Engineer: The target is ribosome maturation factor RimP from Bacteroidota: MITKDDIIGIIQELVTQKDAYIVDVKIGASNQITIELDGAKGISIDDCVEVSKLIDSKLNRDEEDYELEVSSAGLSSAFKVIQQYYKNIGQEIEILVKNGKKLTGILKSVNENGFILEITKLERVEGEKKKQKIVEEIQLLFTDVKSTKLVIHFK

The starting minibinder is: QNYYQFVLRMDPKGKLPVLYPFIPDLTEETIKALEKEVEETKDPEAKKAMEKRLEELKKEYKESQ

Backbone model:
Amino acid sequence: MITKDDIIGIIQELVTQKDAYIVDVKIGASNQITIELDGAKGISIDDCVEVSKLIDSKLNRDEEDYELEVSSAGLSSAFKVIQQYYKNIGQEIEILVKNGKKLTGILKSVNENGFILEITKLERVEGEKKKQKIVEEIQLLFTDVKSTKLVIHFK
Amino acid sequence: QNYYQFVLRMDPKGKLPVLYPFIPDLTEETIKALEKEVEETKDPEAKKAMEKRLEELKKEYKESQ
């Protein structure tokens, strides 16, 4: 039986050599193996091919068949590992807090416990006809976050 | 910054990889970015598969104009 730990054991060294990290490994009911990779400099087509070929070299389809998908990280999917936060410092992100509140702002910094989000608000200041731009930084703990997604701007 | 990503799905029987670039929008910019990635691809089977897919996407873009 092919396990998640088997797959991680096969590919971890190669992924680390590429200055990359494993975002997710899933094994479905019919041995549908899905691997998501990312790195600070991105994941190339060749990187995905090399990982796929390494897996094929270590497994035997005649003994246990499988389906294999190796992908780079999706832009629209929620963050799964802390490395995705580090990669996206300076980018706009959307946070769903466990209490149901949604926050959008610029990811400023990350540590092992959480991150700092910069939020820009338009608020009416006393005596002003126009709303004023107010910039606030807030600390979020990973334990308070339900999901984090990159905000994608197409131009 | 590169706003496109691709999702690569490998053939489950170990044949040529089936590559599905995720391009959130088909524009001249995203097509040029994909062309560069394909040009820089070294694996000959993956490169050939991506060249074929790239031509399909270019056709779709022209037909959408």
């Amino acid at each position: 039986m092919i396990t998640k730990d088997d797959i991680i054991g096969i590919i971890q060294e190669l992924v680390t050599q590429k200055d990359a990290y494993i975002v997710d490994v899933k094994i479905g009911a019919s041995n549908q193996i899905t691997i998501e990779l990312d790195g600070a400099k991105g994941i190339s087509i060749d990187d995905c091919v090399e990982v796929s070929k390494l897996i094929d070299s270590k497994l035997n389809r005649d003994e246990e068949d499988y389906e294999l998908e190796v992908s780079s990280a999706g832009l629209s999917s929620a963050f799964k590992v802390i490395q995705q936060y580090y990669k996206n410092i300076g980018q706009e992100i959307e946070i769903l807090v466990k209490n149901g509140k949604k926050l959008t702002g610029i990811l400023k910094s990350v540590n092992e416990n959480g991150f700092i989000l910069e939020i820009t608000k338009l608020e009416r200041v006393e005596g002003e006809k126009k709303k004023q731009k107010i910039v606030e930084e807030i600390q979020l703990l990973f334990t308070d976050v339900k999901s984090t997604k990159l905000v994608i701007h197409f131009k | 910054q590169n706003y496109y990503q691709f999702v690569l799905r490998m053939d489950p029987k170990g044949k040529l990889p089936v590559l599905y670039p995720f391009i959130p929008d088909l524009t001249e910019e995203t097509i040029k970015a994909l062309e560069k990635e394909v040009e820089e691809t070294k694996d000959p089977e993956a490169k050939k598969a991506m060249e074929k897919r790239l031509e399909e996407l270019k056709k779709e873009y022209k037909e959408s104009q």

Analyst: Every structure and outcome here comes from prediction, with nothing measured in an assay.

Engineer: The first trial is F6→L, in the binder's first strand. F6 rests against target I45, and its backbone hydrogen-bonds to target S72. Quick sanity check: gain, loss, or wash?

Analyst: A predicted gain, so this becomes the parent sequence. L6 keeps those contacts, reaches target S44 and pairs backbone to backbone with S72. A smaller, flexible hydrophobic side chain probably lets the strand settle closer.

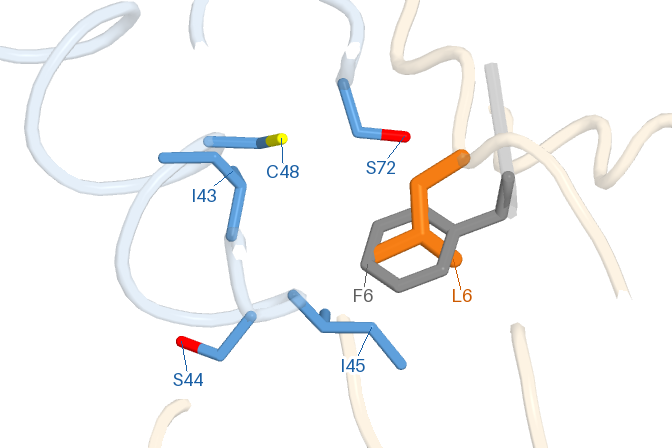
F6→L beside target S44, I45 and S72, with the old side chain gray, the new one orange and target residues blue. Throughout, dashed lines are the polar contacts of just the one model drawn; the text goes by what most predictions agree on, which may be fewer bonds.

Engineer: Next is Q5→Y + L6→Q. Q5 hydrogen-bonds to the target's S72 backbone and lies against A73 and G74, while L6 covers S44 and I45. If I order this, should I expect better or worse binding?

Analyst: Far worse, by prediction. The pose shifts: Y5 takes over target I45, Q6 only grazes the target, and binder L8 leaves target C48 and V49. A polar residue at 6 may unseat the strand, though either change could contribute.

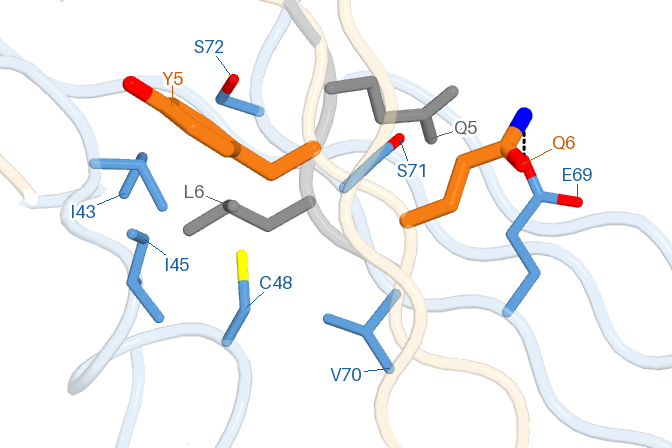
Q5→Y + L6→Q near target I45, S71 and S72, with the old binder laid onto the new pose.

Engineer: E55, in the binder's second helix, has no lasting target contact. Is E55→A predicted to bind worse than the parent sequence?

Analyst: No, it is about equivalent, and the parent sequence stays. Alanine suits a helix and likewise stays clear of the target.

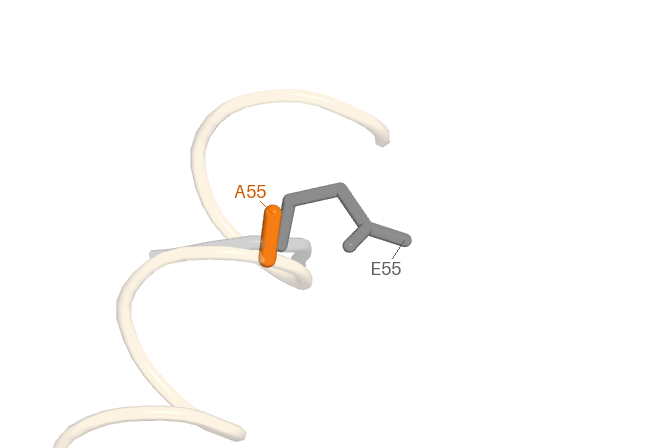
E55→A, with no target residue close enough to draw.

Engineer: E40, in the binder's first helix, just brushes target D46. Your verdict on E40→D: tighter, looser, or the same?

Analyst: About the same in the model, so we keep E40. Aspartate preserves the charge and remains marginal to target D46, which probably makes its shorter reach unimportant.

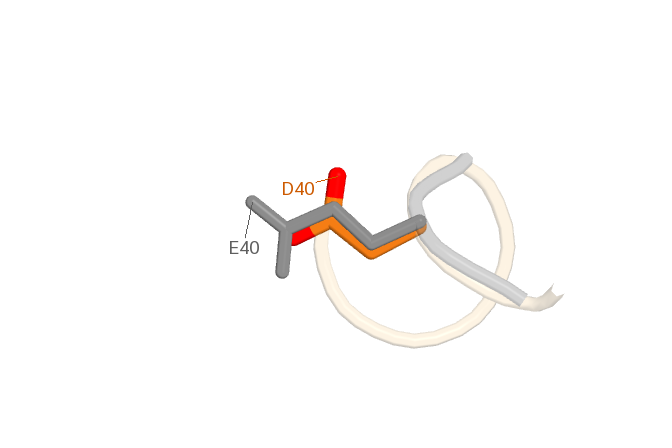
E40→D, with no target residue near enough to show.

Engineer: Strand residue V7 touches target E69 and S71, and loop residue P24 sits against target L75 and F154. Should I prioritize V7→I + P24→E?

Analyst: Yes, predicted binding rises, and both changes enter the parent sequence. I7 keeps target E69 but leaves S71. E24 retains L75 and F154 and adds a hydrogen bond to target S76. That bond could explain the gain, but this trial doesn't separate the changes.

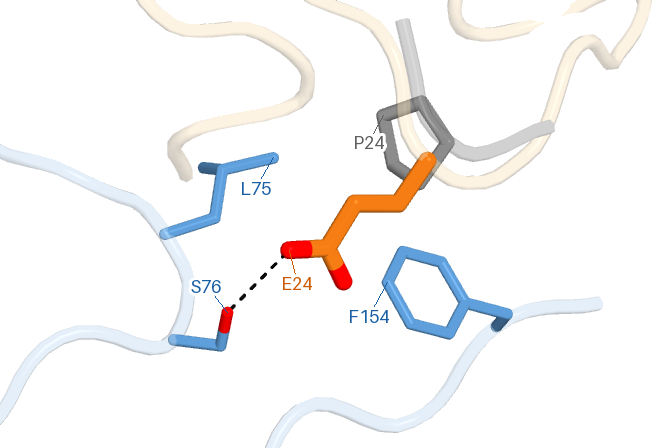
P24→E beside target L75, S76 and F154.

Engineer: Now D11→Q + T41→S, both in binder loops. D11 grazes target R61, and T41 leans on target I45. Does the modelled complex tighten or loosen?

Analyst: It loosens, so neither is kept. Q11's backbone hydrogen-bonds to target R61, and S41 bonds to D46 while still touching I45. However, binder E24 loses target S76, and binder L19 loses I45. Those losses may outweigh the new bonds.

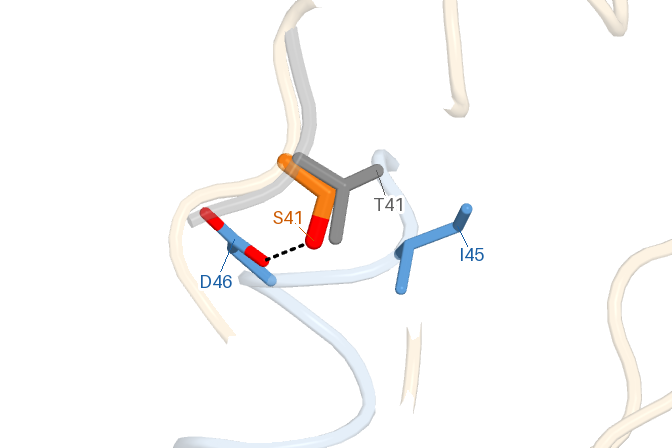
T41→S beside target I45 and D46.

Engineer: Strand residue L8 nestles against target C48 and V49 and pairs with the V70 backbone. Is L8→W a gain, a loss, or a wash?

Analyst: A predicted loss. W8 keeps target V49 and the backbone pairing but gives up C48. The indole is probably too bulky for this spot between the target's helix and strand.

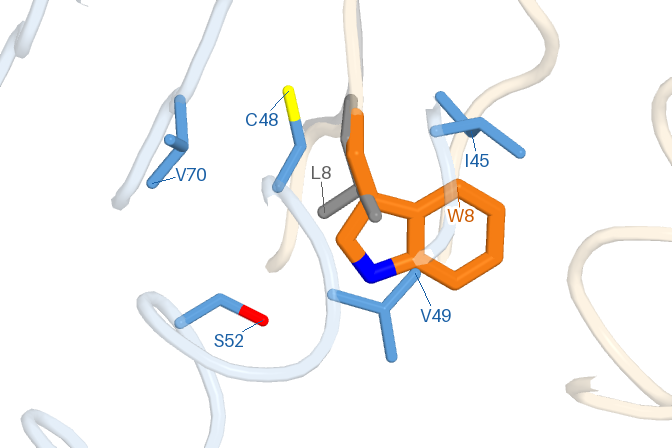
L8→W among target C48, V49 and V70.

Engineer: I'm weighing L8→A + D11→S, replacing that same leucine and the aspartate near target R61. Better or worse than the parent sequence?

Analyst: Predicted binding drops sharply. A8 still touches target C48 and V49, and S11's backbone bonds to R61, but binder E24 loses target L75 and binder E37 loses its packing against I45. Alanine may underfill the space leucine occupies, although D11→S could share the blame.

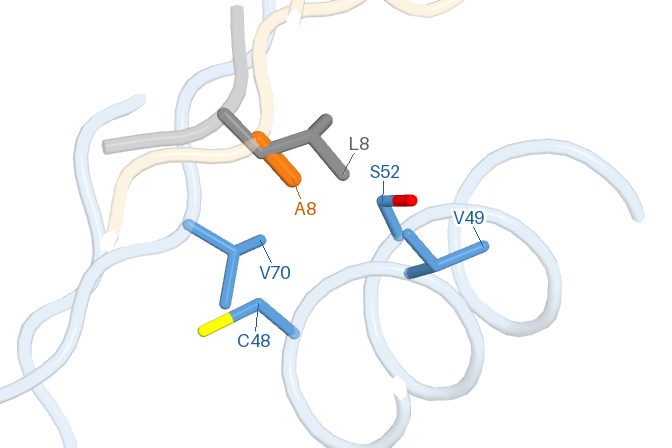
L8→A among target C48, V49 and V70.

Engineer: What about Q1→S + L6→S? Q1, at the binder's tip, makes no steady contact, while L6 covers target S44 and I45. Is this variant worse?

Analyst: Yes, far worse in the prediction. S1 skims target L75. S6 keeps I45 and the S72 pairing and bonds to the target's I43 backbone, but loses S44. Binder L19 and E37 also stop packing against I45. I suspect serine supplies too little hydrophobic surface there.

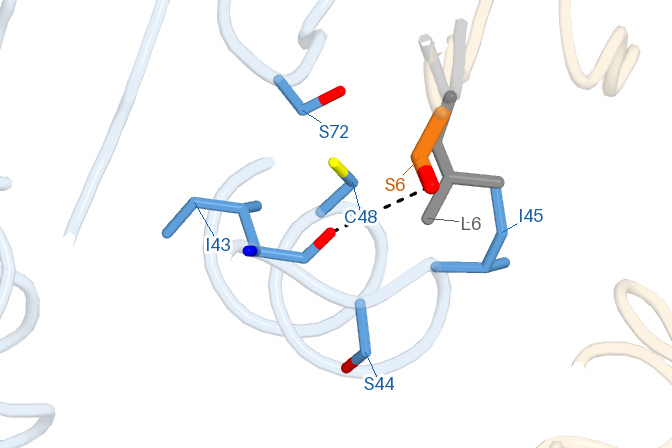
L6→S near target I43, S44, I45 and S72.

Engineer: Binder loop residue Y3 lightly touches target L75, and A46, in the binder's second helix, grazes target I45 and V49. Is Y3→F + A46→G tighter, looser, or the same?

Analyst: Much looser, as modelled. F3 settles against target L75 and F154, but binder E24 loses L75, and G46 only brushes I45. Glycine may weaken the helix, or F3 may compete with E24. We can't tell which matters.

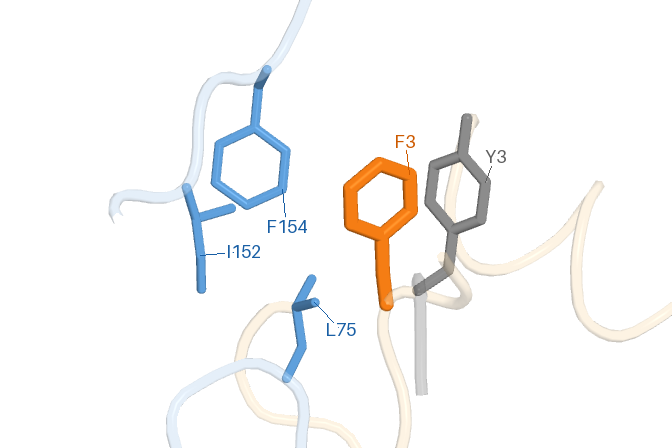
Y3→F near target L75, I152 and F154.

Engineer: Binder E24 contacts target L75 and F154 and hydrogen-bonds to S76. Does E24→M deserve priority?

Analyst: No, predicted binding falls. M24 keeps L75 and F154 and adds target I152, but loses the S76 bond. Since this change stands alone, it suggests that glutamate's polar tip is worth more than extra hydrophobic contact.

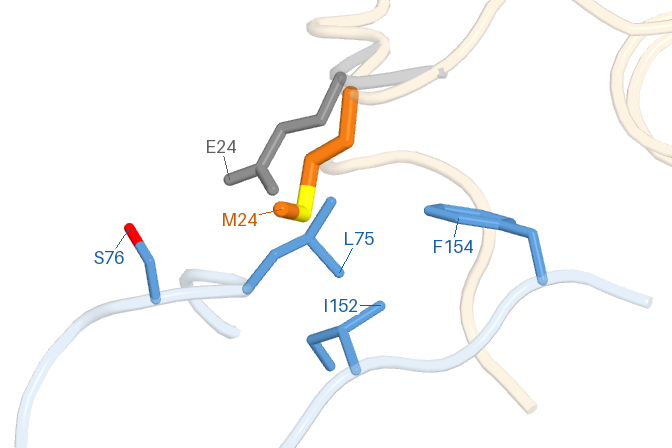
E24→M among target L75, S76, I152 and F154.

Engineer: Then take I7→V + E24→V. I7 rests on target E69, and E24 has those same L75, F154 and S76 contacts. What happens to the modelled complex?

Analyst: It loosens. V7 regains target S71, and V24 holds L75 and F154 but cannot bond to S76. That agrees with the methionine result, though reverting position 7 may also cost something.

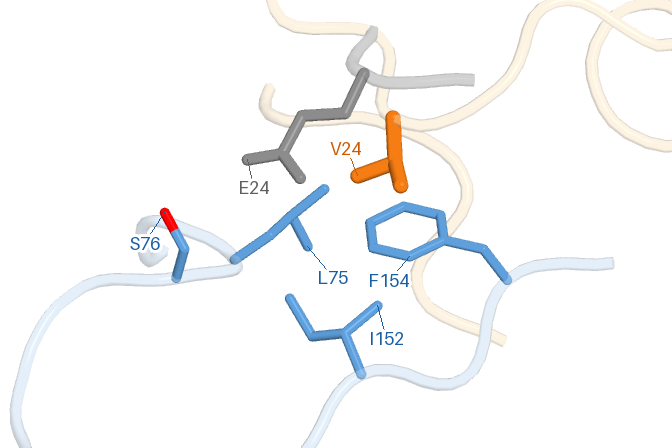
E24→V among target L75, S76 and F154.

Engineer: A quick check on L6→Y, replacing the leucine against target S44 and I45: gain, loss, or wash?

Analyst: A large predicted loss. Y6 keeps target I45 and the S72 pairing but loses S44, while binder Q5 loses target A73 and binder E24 loses L75. As with the original phenylalanine, an aromatic ring seems to fit less well than leucine.

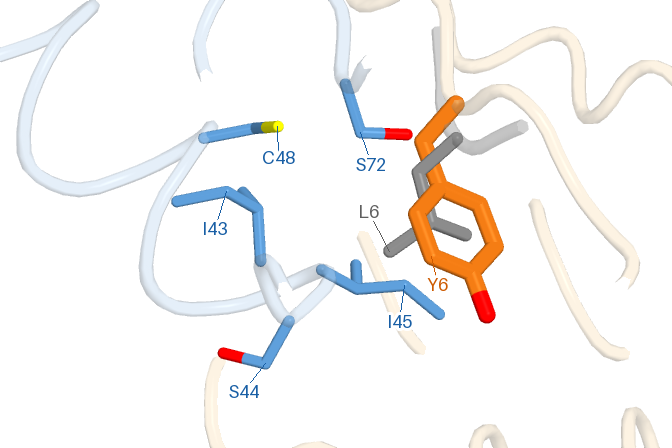
L6→Y near target S44, I45 and S72.

Engineer: Suppose I order Q1→S + M10→I. Q1 has no stable contact, and strand residue M10 meets target L68 through both packing and backbone pairing. Better or worse?

Analyst: Predicted binding improves, and this is the new parent sequence. S1 skims target L75, and I10 keeps methionine's L68 contacts. Binder K13 gains a backbone bond to target D65, although binder D11 comes near the like-charged target E67. Isoleucine's preference for strands may help, but neither change appears alone. Finding S1 here also points to L6→S as the likelier cause of that earlier drop.

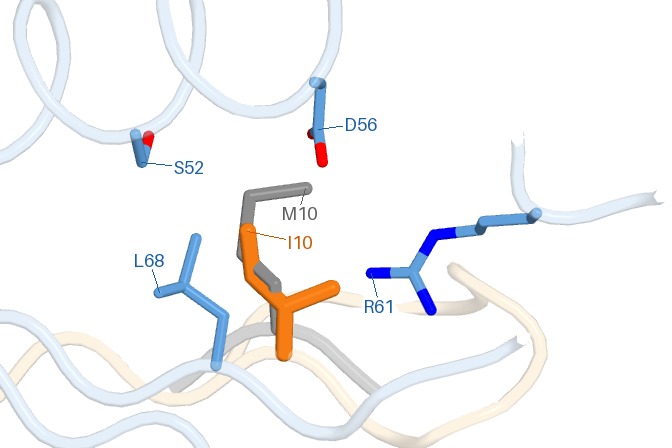
M10→I near target S52, D56, R61 and L68.

Engineer: Y3 only grazes target L75, and L19, in the binder's second strand, only grazes target I45. Is Y3→N + L19→A worse than the parent sequence?

Analyst: Yes, the prediction is far worse. Both replacements stay marginal, while binder K13 loses target D65 and binder E24 loses L75. The direct contacts don't explain so large a drop, and the old side chains may support the binder's own fold.

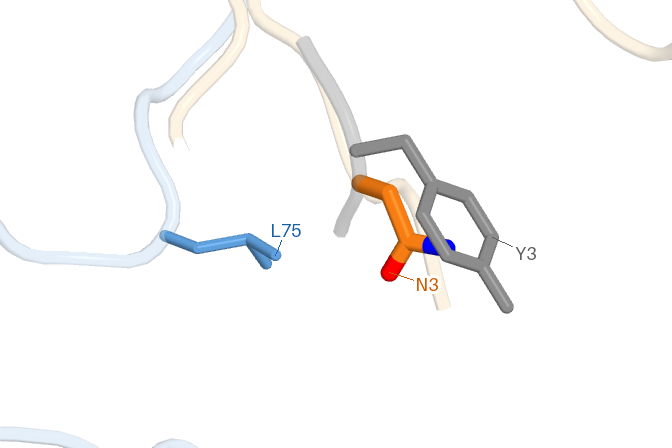
Y3→N near target L75.

Engineer: And Y3→N + K36→Q? Y3 brushes target L75, and K36, in the binder's first helix, has no regular target contact. Tighter, looser, or the same?

Analyst: Much looser in the model. N3 reaches target F154 and Q36 stays clear, while the same K13 and E24 contacts disappear. Every trial replacing Y3 fares far worse and separates binder E24 from target L75. Tyrosine may therefore help organize this end, though it is never changed alone.

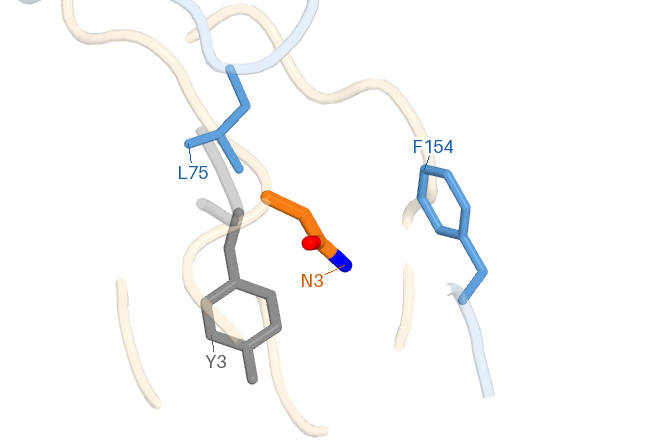
Y3→N near target L75 and F154.

Engineer: Which design comes out best overall?

Analyst: The one carrying Q1→S + F6→L + V7→I + M10→I + P24→E. It is predicted to bind far better than the start, with a confidently modelled interface.

Its sequence is: SNYYQLILRIDPKGKLPVLYPFIEDLTEETIKALEKEVEETKDPEAKKAMEKRLEELKKEYKESQ

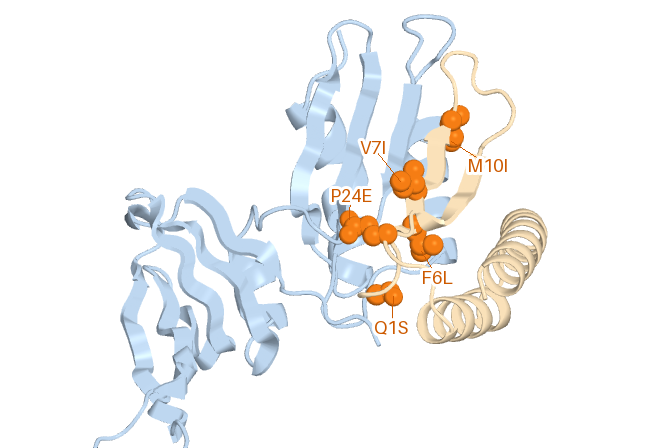
The whole final complex, with the target pale blue, the binder pale orange and side chains that differ from the start as orange spheres.

Engineer: So what does this target want from a binder?

Analyst: The predictions favor a strand whose positions 6, 8 and 10 pair with the backbone of target S72, V70 and L68. They favor medium-sized aliphatic side chains there: leucine at 6 against S44 and I45, leucine at 8 against C48 and V49, and isoleucine at 10 against L68. The evidence for isoleucine at 7 and 10 comes only from paired changes.

At binder position 24, they favor glutamate, which touches target L75 while hydrogen-bonding to S76. Binder E37, T41 and M50 also surround target I45, and binder D43 forms a salt bridge with target K53, though no trial isolates their value.

The predictions argue against aromatics at 6 or 8 and a purely hydrophobic side chain at 24. Less certainly, they disfavor polar residues at 6, alanine at 8 and replacing Y3.